Substitutions in a nanobody against a hemerythrin-like domain-containing protein

The target, a hemerythrin-like domain-containing protein from Alphaproteobacteria (possibly one domain of it): MRISNTNSLRPTQGPGDARGKGPAMKDLPETDVPQETGALIDHILTRYHEMHREDLASLVLLADRVERVHADDPEAPTGLAAAIRTLAGEMEDHMMKEEMILFPAMRAGGGPGIEHPIAVMRADHDDHAENIALIRRLTCDLTPPEHACGSWRSLYGGLTTLFDDLGAHIALENNVLFPRFEQA

The starting nanobody (VHH): QVQLVESGGGSVQAGGSLRLSCAASGSTSDIAVMGWFRQAPGKEREGVAALFIGFLGTYYADSVKGRFTVSLDNAKNTVYLQMNSLKPEDTALYYCAAETDSSFFLPTDSSYQYWGQGTQVTVSA

Predicted structure:
């Protein structure tokens, strides 16, 4: 099983990367994010949608392994793999609607009534937050116990990176992309 | 109340084309989405394509993407499904459906409120 992809902490979120921003500003787009709508959509698709699919698939498998190996450990995150599967399924449905329907309409300039599917997408983003809260509860806010093995620590580190990425992804859609098509 | 009437079904050889029409009447200004569904013998009904009225967003199932195209004639309140490169597995009873609330579900959802009677499409090998 390829696990190395889920163990990486991407430098784009930390001090000293090319973007230079700290965690407190992750809800606002960085200045190196494309300004033109079509390029912004391309960025969201490659930086976030593609990465989320890869990360969630790997994290589910790693969570299954951690739960199986540590089944007798009272601090093991029982139910974590199922919670990640739920998030993955809901995110896949959400991203499919954007990729197949909403983003193509936005590239074509939008049109009357596009605010309605945008409102549904904003509601989906709120649902993701609920799933994230459950996962944080199951993992003691992504804090591995002191005796946790490397795989266990990699799992929580991968989830931390995923949730930071998802926060930035949602902020970019809610605060930058969607407002261009919602009439004031 | 909305009424939907499909037409344009028929028999064609594999590789051929057909154009289905769905004429809407009644309270048509309330329609937010027009969808196309199909049901092959012994199978469950599945979503094929949809058109979001207004911004003209479109959806296509993977099995038909690139071969089928939806379009709208606003003056006639008619949605078309252009079906090209037809395959025997496209054989089905095709339904038009309409949704008055923009719930933004993919066509496999049962939220559509109005349905046509269906038109048969048969594709011979």
């Amino acid at each position: 099983m390829r696990i190395s992809n889920t163990n990486s902490l991407r430098p784009t979120q930390g001090p000293g990367d090319a973007r230079g921003k700290g965690p407190a500003m992750k809800d606002l787009p960085e200045t190196d994010v494309p300004q033109e709508t079509g390029a912004l959509i391309d960025h969201i698709l490659t930086r976030y949608h593609e990465m989320h699919r890869e990360d969630l698939a790997s994290l589910v498998l790693l969570a299954d392994r951690v739960e199986r190996v540590h089944a007798d450990d009272p601090e093991a995150p029982t139910g974590l793999a199922a919670a990640i599967r739920t998030l993955a399924g809901e995110m896949e449905d959400h991203m499919m609607k954007e990729e197949m329907i909403l983003f193509p309409a936005m590239r074509a300039g939008g049109g009357p009534g596009i605010e309605h599917p945008i409102a549904v997408m904003r509601a989906d983003h709120d649902d993701h937050a609920e799933n994230i809260a459950l996962i944080r509860r199951l993992t003691c806010d992504l804090t591995p116990p002191e005796h946790a093995c490397g795989s266990w620590r990699s799992l929580y580190g991968g989830l931390t990176t995923l949730f930071d990425d998802l926060g930035a992804h949602i902020a970019l859609e809610n605060n930058v992309l969607f407002p261009r098509f919602e009439q004031a | 109340q909305v009424q939907l009437v499909e037409s344009g079904g028929g028999s064609v050889q594999a590789g051929g084309s057909l154009r289905l029409s769905c004429a809407a009447s009644g309270s048509t200004s309330d329609i937010a989405v027009m969808g196309w569904f199909r049901q092959a013998p012994g199978k469950e009904r599945e979503g094929v394509a949809a058109l979001f009225i207004g911004f003209l967003g479109t959806y296509y199932a993977d099995s038909v993407k690139g071969r089928f195209t939806v379009s709208l004639d606003n003056a006639k309140n008619t949605v078309y499904l252009q079906m090209n490169s037809l395959k025997p597995e496209d054989t089905a009873l095709y339904y038009c459906a309409a949704e008055t609330d923009s719930s933004f579900f993919l066509p496999t959802d049962s939220s559509y409120q109005y349905w046509g009677q269906g038109t048969q499409v048969t594709v011979s090998a």

The site was a mostly helical, largely nonpolar patch. Target residues D93, M96, K97, M100, I101, L102 and A105 formed one helical stretch, P112 and G113 lay in a loop, and I114, H116, P117, V120 and M121 formed another helical stretch. Numbering runs sequentially along each chain and does not follow an antibody scheme.

In the starting binder's CDR2, F52 rested on target I101, and Y59 on target M100 and I101. Binder F55 lay against target A105, G111, G113, I114 and P117, with a backbone-to-backbone hydrogen bond to P112. In CDR3, S102 touched target H116, L106 touched target K97, and F104 reached across target K97, I101, L102, P117, V120 and M121.

All structures and outcomes here are predictions from a structural model, plausible but unverified by experiment. Each trial was made on the best design so far, called the baseline, and compared with it.

1. The F52→I/F55→E variant's predicted affinity sank far below the baseline. The model could no longer place the binder reliably, so there were no new contacts to inspect. The pair removed the ring resting on target I101 and put a carboxylate where another ring had met target A105, I114 and P117. Burying a charge there would probably be costly, but the two substitutions could not be judged separately. The starting design remained the baseline.

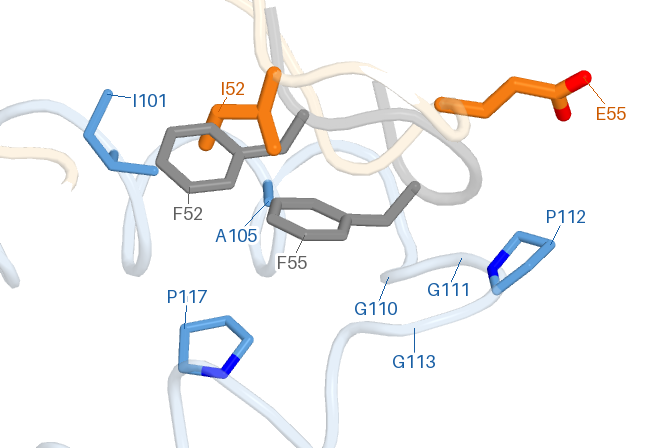
Binder F52→I/F55→E, with old side chains in gray, new ones in orange, and target residues including I101, A105, P112 and P117 in blue. Each close-up shows one of several predicted models, with close polar atoms joined by dashes; the discussion ignores those that don't recur across predictions.

2. According to the prediction, F52→Y/S111→N bound the target better than the baseline. Binder Y52 kept a ring against target I101 while adding a hydroxyl, and position 111 in CDR3 had no stable target contact before or after. Elsewhere, binder L106 gained target M96, binder Y59 lost target I101, and binder F55 lost both target G111 and the hydrogen bond to P112. These shifts did not clearly explain the gain, and this trial alone could not assign it to either substitution. Both were carried forward.

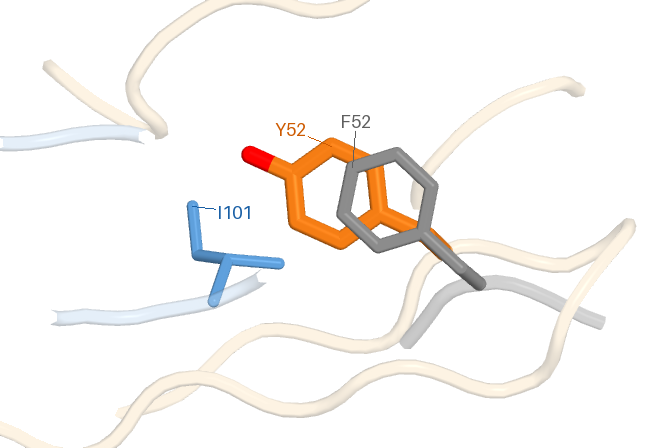
Binder F52→Y beside target I101.

3. F55→N was predicted to be strongly affinity-reducing. In the baseline, the phenylalanine covered target I101, A105, G113, I114 and P117, whereas the variant had no dependable binding mode. Asparagine is small and polar, so it probably could not stand in for a broad hydrophobic ring, even though it brought no charge. F55 was kept.

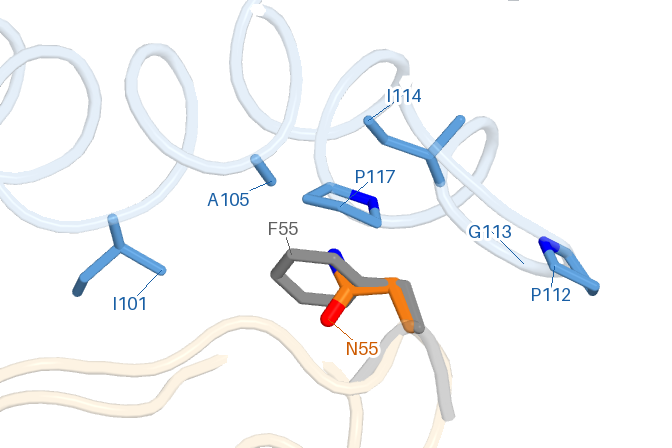
Binder F55→N, overlaid on the earlier design's pose, with target I101, A105, P112, G113, I114 and P117.

4. The F104→Y variant's modelled affinity fell below the baseline. F104 had nestled among target K97, I101, L102, P117, V120 and M121, with a backbone hydrogen bond to K97, but the tyrosine held no consistent contact. Binder L106 also lost target M96, while binder F55 and Y59 recovered the contacts they had lost in trial 2. The likely problem was the hydroxyl, which needs extra room and a polar partner in a mostly hydrocarbon environment. The substitution was dropped.

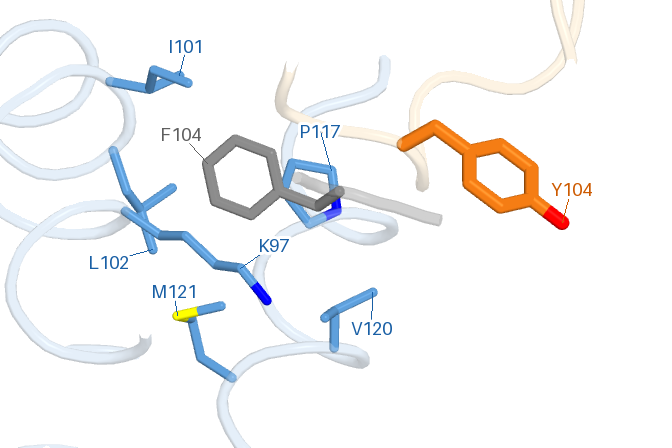
Binder F104→Y with target K97, I101, L102, P117, V120 and M121.

5. In the prediction, F55→Y bound far worse than the baseline. Phenylalanine's packing between target I101, A105, G113, I114 and P117 gave way to a complex too uncertain to interpret. Together with the asparagine result, this suggested that the spot tolerated polar groups poorly, even on an aromatic ring. The baseline was unchanged.

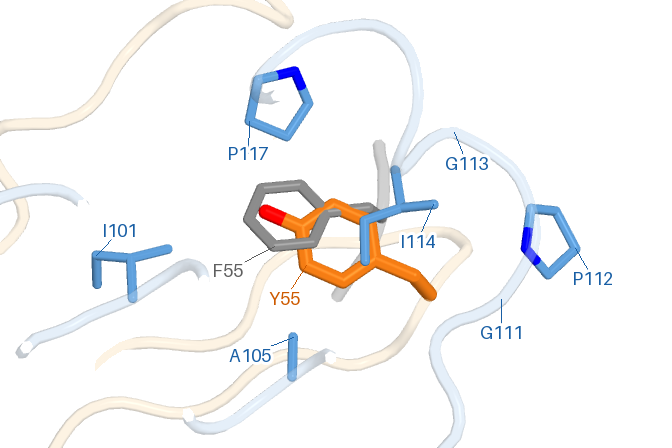
Binder F55→Y with target residues including I101, A105, P112, I114 and P117.

6. D109→E came out as affinity-enhancing in the model. This CDR3 substitution kept the negative charge and lengthened the side chain by a methylene. Neither residue made a lasting contact with the target, so the contacts did not explain the result, although an effect on the loop's conformation was possible. E109 joined the baseline.

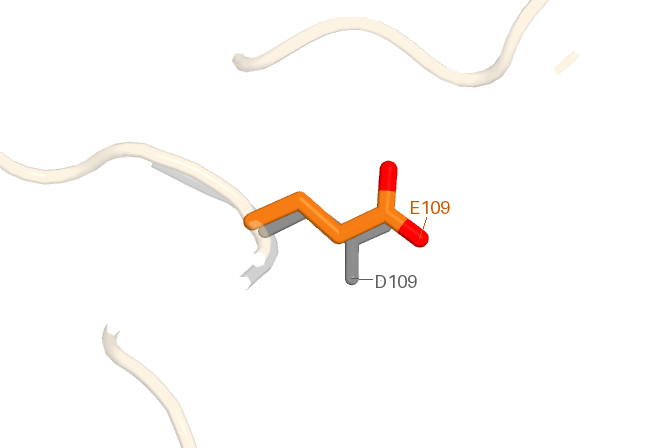
Binder D109→E, with no target residue near enough to be drawn.

7. The Y59→I/P107→M variant's computed affinity dropped far below the baseline. Binder Y59 had leaned on target M100, and binder P107 in CDR3 had only grazed target I101. With both replaced, no convincing complex emerged. Isoleucine may have lacked the reach of the tyrosine, or losing proline's backbone restraint may have loosened CDR3, but the trial could not distinguish these explanations. Neither substitution was kept.

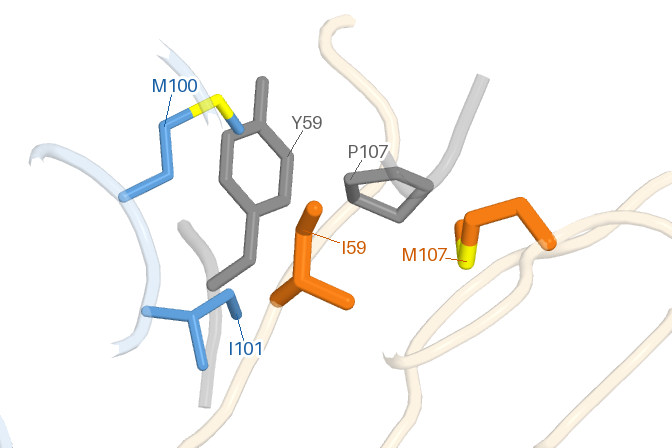
Binder Y59→I/P107→M with target M100 and I101.

8. According to the model, F104→K bound worse than the baseline. Lysine retained none of the ring's contacts with the two helical stretches, and the binder shifted on the target. In the new arrangement, binder S103 made a backbone hydrogen bond to target K97, and binder F105 settled against target K97 and I101. As with tyrosine, a polar tip seemed unsuited to the nonpolar surface that F104 had occupied, and a positive charge near target K97 may have added to the cost. F104 stayed.

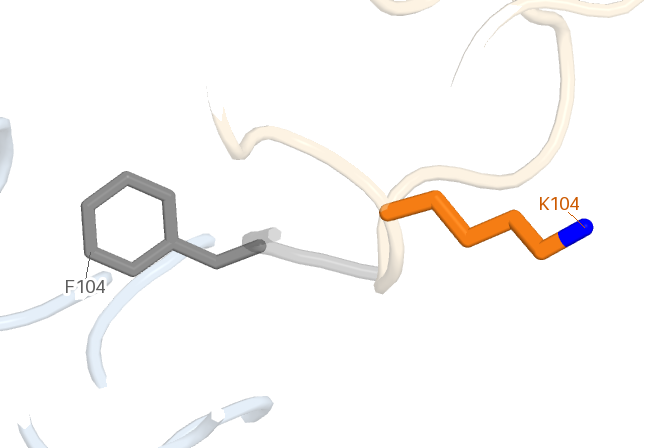
Binder F104→K, with the old binder overlaid on the new pose and no target residue near enough to be drawn.

9. The prediction classed Y52→N as sharply affinity-reducing. Tyrosine had lain against target I101, and with asparagine the binder found no reliable placement. An amide can form hydrogen bonds as a hydroxyl can, but it offers little surface to an isoleucine, so the lost ring was the probable cause. Y52 was retained.

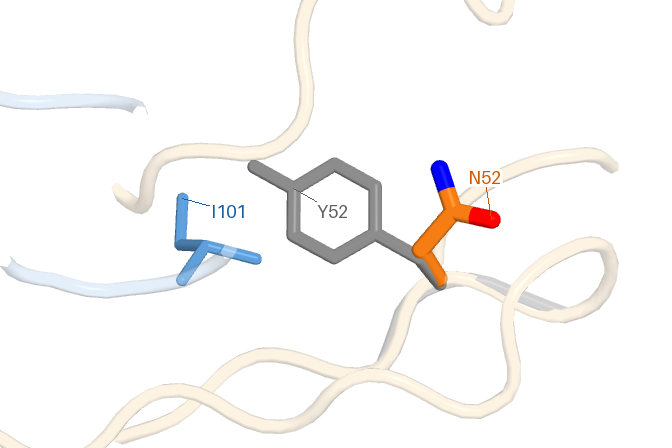
Binder Y52→N, overlaid on the earlier design's pose, with target I101.

10. The Y52→S variant's expected affinity fell far below the baseline. Once again, the model gave no trustworthy complex after the ring facing target I101 was removed. Serine kept a hydroxyl but almost none of the bulk, which supported the inference that position 52 needed a sizeable nonpolar face. The baseline stood.

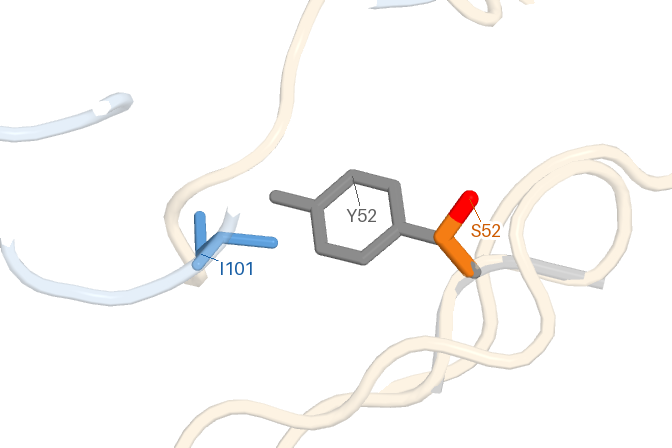
Binder Y52→S, overlaid on the earlier design's pose, with target I101.

11. L106→W was predicted to bind worse than the baseline. Leucine had touched target D93, M96 and K97. Tryptophan hydrogen-bonded to target D93 and spread over M96, K97, M100 and I101, but its neighbours gave up ground. Binder F55 lost target I101, although it regained G111 and the P112 hydrogen bond, and binder F104 lost target L102 and its hydrogen bond to K97. The bulky indole apparently made its own contacts at the expense of the overall fit, and it was not kept.

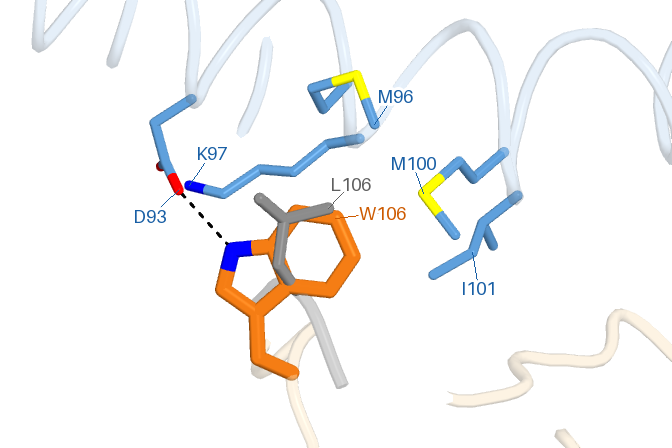
Binder L106→W with target D93, M96, K97, M100 and I101.

12. F105→R was computed to be affinity-enhancing. Both the old and the new CDR3 side chain only brushed target K97, and the one change elsewhere was that binder L106 lost target D93. The contacts therefore offered no clear explanation. One possibility was that this position faced mostly solvent, which would suit arginine better than phenylalanine. R105 was carried forward.

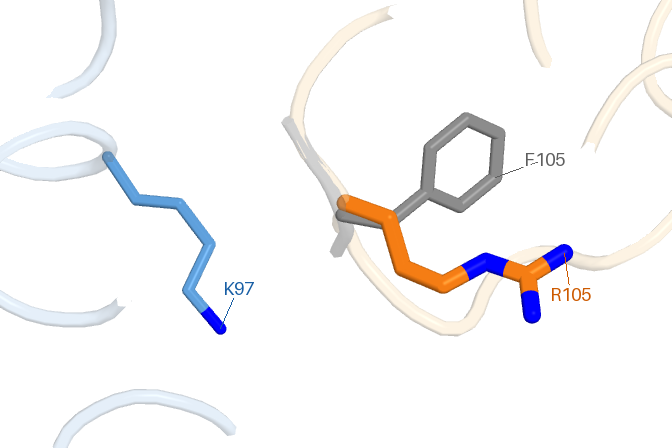
Binder F105→R beside target K97.

13. The L106→R variant's predicted affinity sank far below the baseline. Leucine had sat against target M96 and K97, while arginine left the binder without a well-defined position. Leucine can pack against methionine and the hydrocarbon stem of lysine, whereas arginine probably brought too much length and a like charge next to target K97. As with tryptophan, a larger residue was no improvement, and L106 stayed.

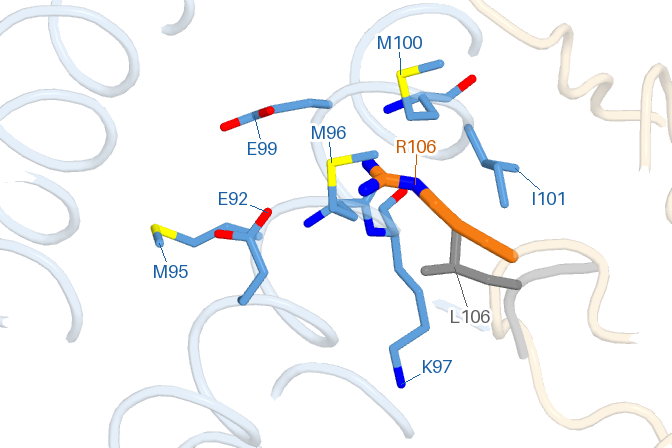
Binder L106→R, overlaid on the earlier design's pose, with target residues including M96, K97, M100 and I101.

14. According to the prediction, Y52→W/S103→Y bound far worse than the baseline. Binder W52 still met target I101, while position 103 in CDR3 went from a faint touch on target V120 to no persistent contact. Binder F55 regained target G111 and the P112 hydrogen bond, as it had in trials 4 and 11. These modest changes did not account for so large a loss, and either enlarged side chain could have been responsible. Both were discarded.

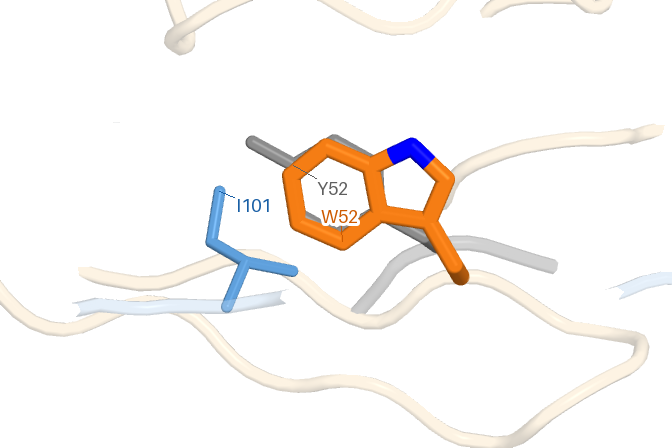
Binder Y52→W beside target I101.

15. N111→S, a return to the starting residue, was modelled as affinity-reducing. Neither side chain engaged the target consistently, so any benefit of asparagine was presumably indirect, perhaps through the shape of CDR3. The reversal isolated one half of trial 2 and indicated that N111 helped, at least in this background, while leaving the separate value of F52→Y unknown. N111 was kept.

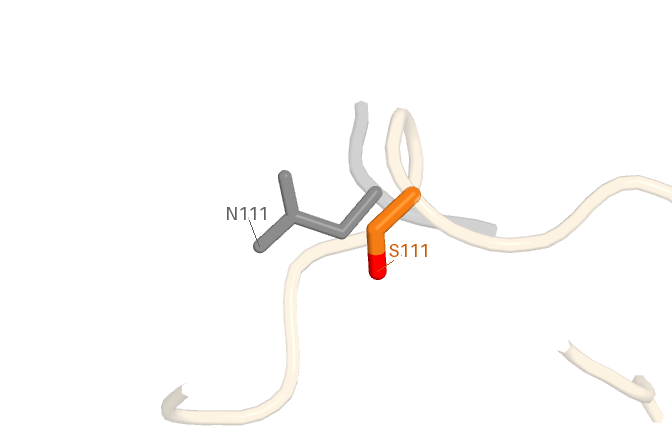
Binder N111→S, with no target residue near enough to be drawn.

The best design overall was the baseline reached in trial 12, carrying F52→Y/F105→R/D109→E/S111→N. It was predicted to bind far better than the start, with a confidently modelled interface.

Its sequence: QVQLVESGGGSVQAGGSLRLSCAASGSTSDIAVMGWFRQAPGKEREGVAALYIGFLGTYYADSVKGRFTVSLDNAKNTVYLQMNSLKPEDTALYYCAAETDSSFRLPTESNYQYWGQGTQVTVSA

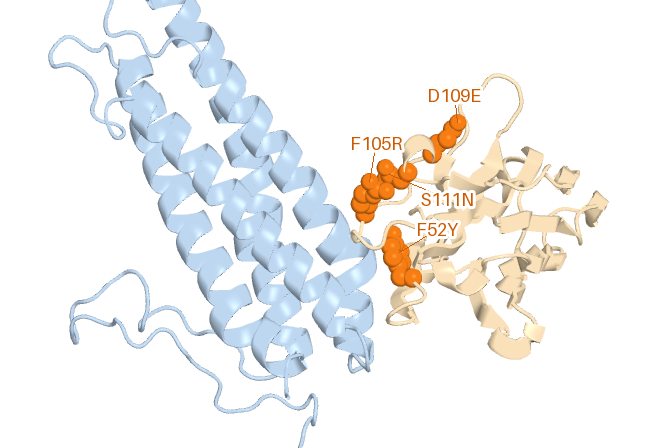
The whole final complex, with the target in pale blue, the binder in pale orange, and side chains that differ from the start as orange spheres.

For this target, the predictions favored a hydrophobic binding face built around two phenylalanines. In the final design, binder F55 covered target I101, A105, G113, I114 and P117, and binder F104 covered target K97, I101, P117, V120 and M121. Around them, the predictions favored a tyrosine or phenylalanine ring at binder position 52 against target I101, and a medium-sized aliphatic residue, leucine, at 106 against target M96 and K97. Binder Y59 on target M100 and I101, and a backbone hydrogen bond from binder S102 to target H116, completed the interface, although Y59 was changed only together with P107, and S102 was never varied.

The gains that could be traced to single residues came from polar or charged CDR3 side chains with little or no target contact, namely R105, E109 and N111. The changes to avoid, according to the predictions, were polar groups at 55 or 104 (even tyrosine's hydroxyl), small polar residues at 52, and tryptophan or arginine at 106.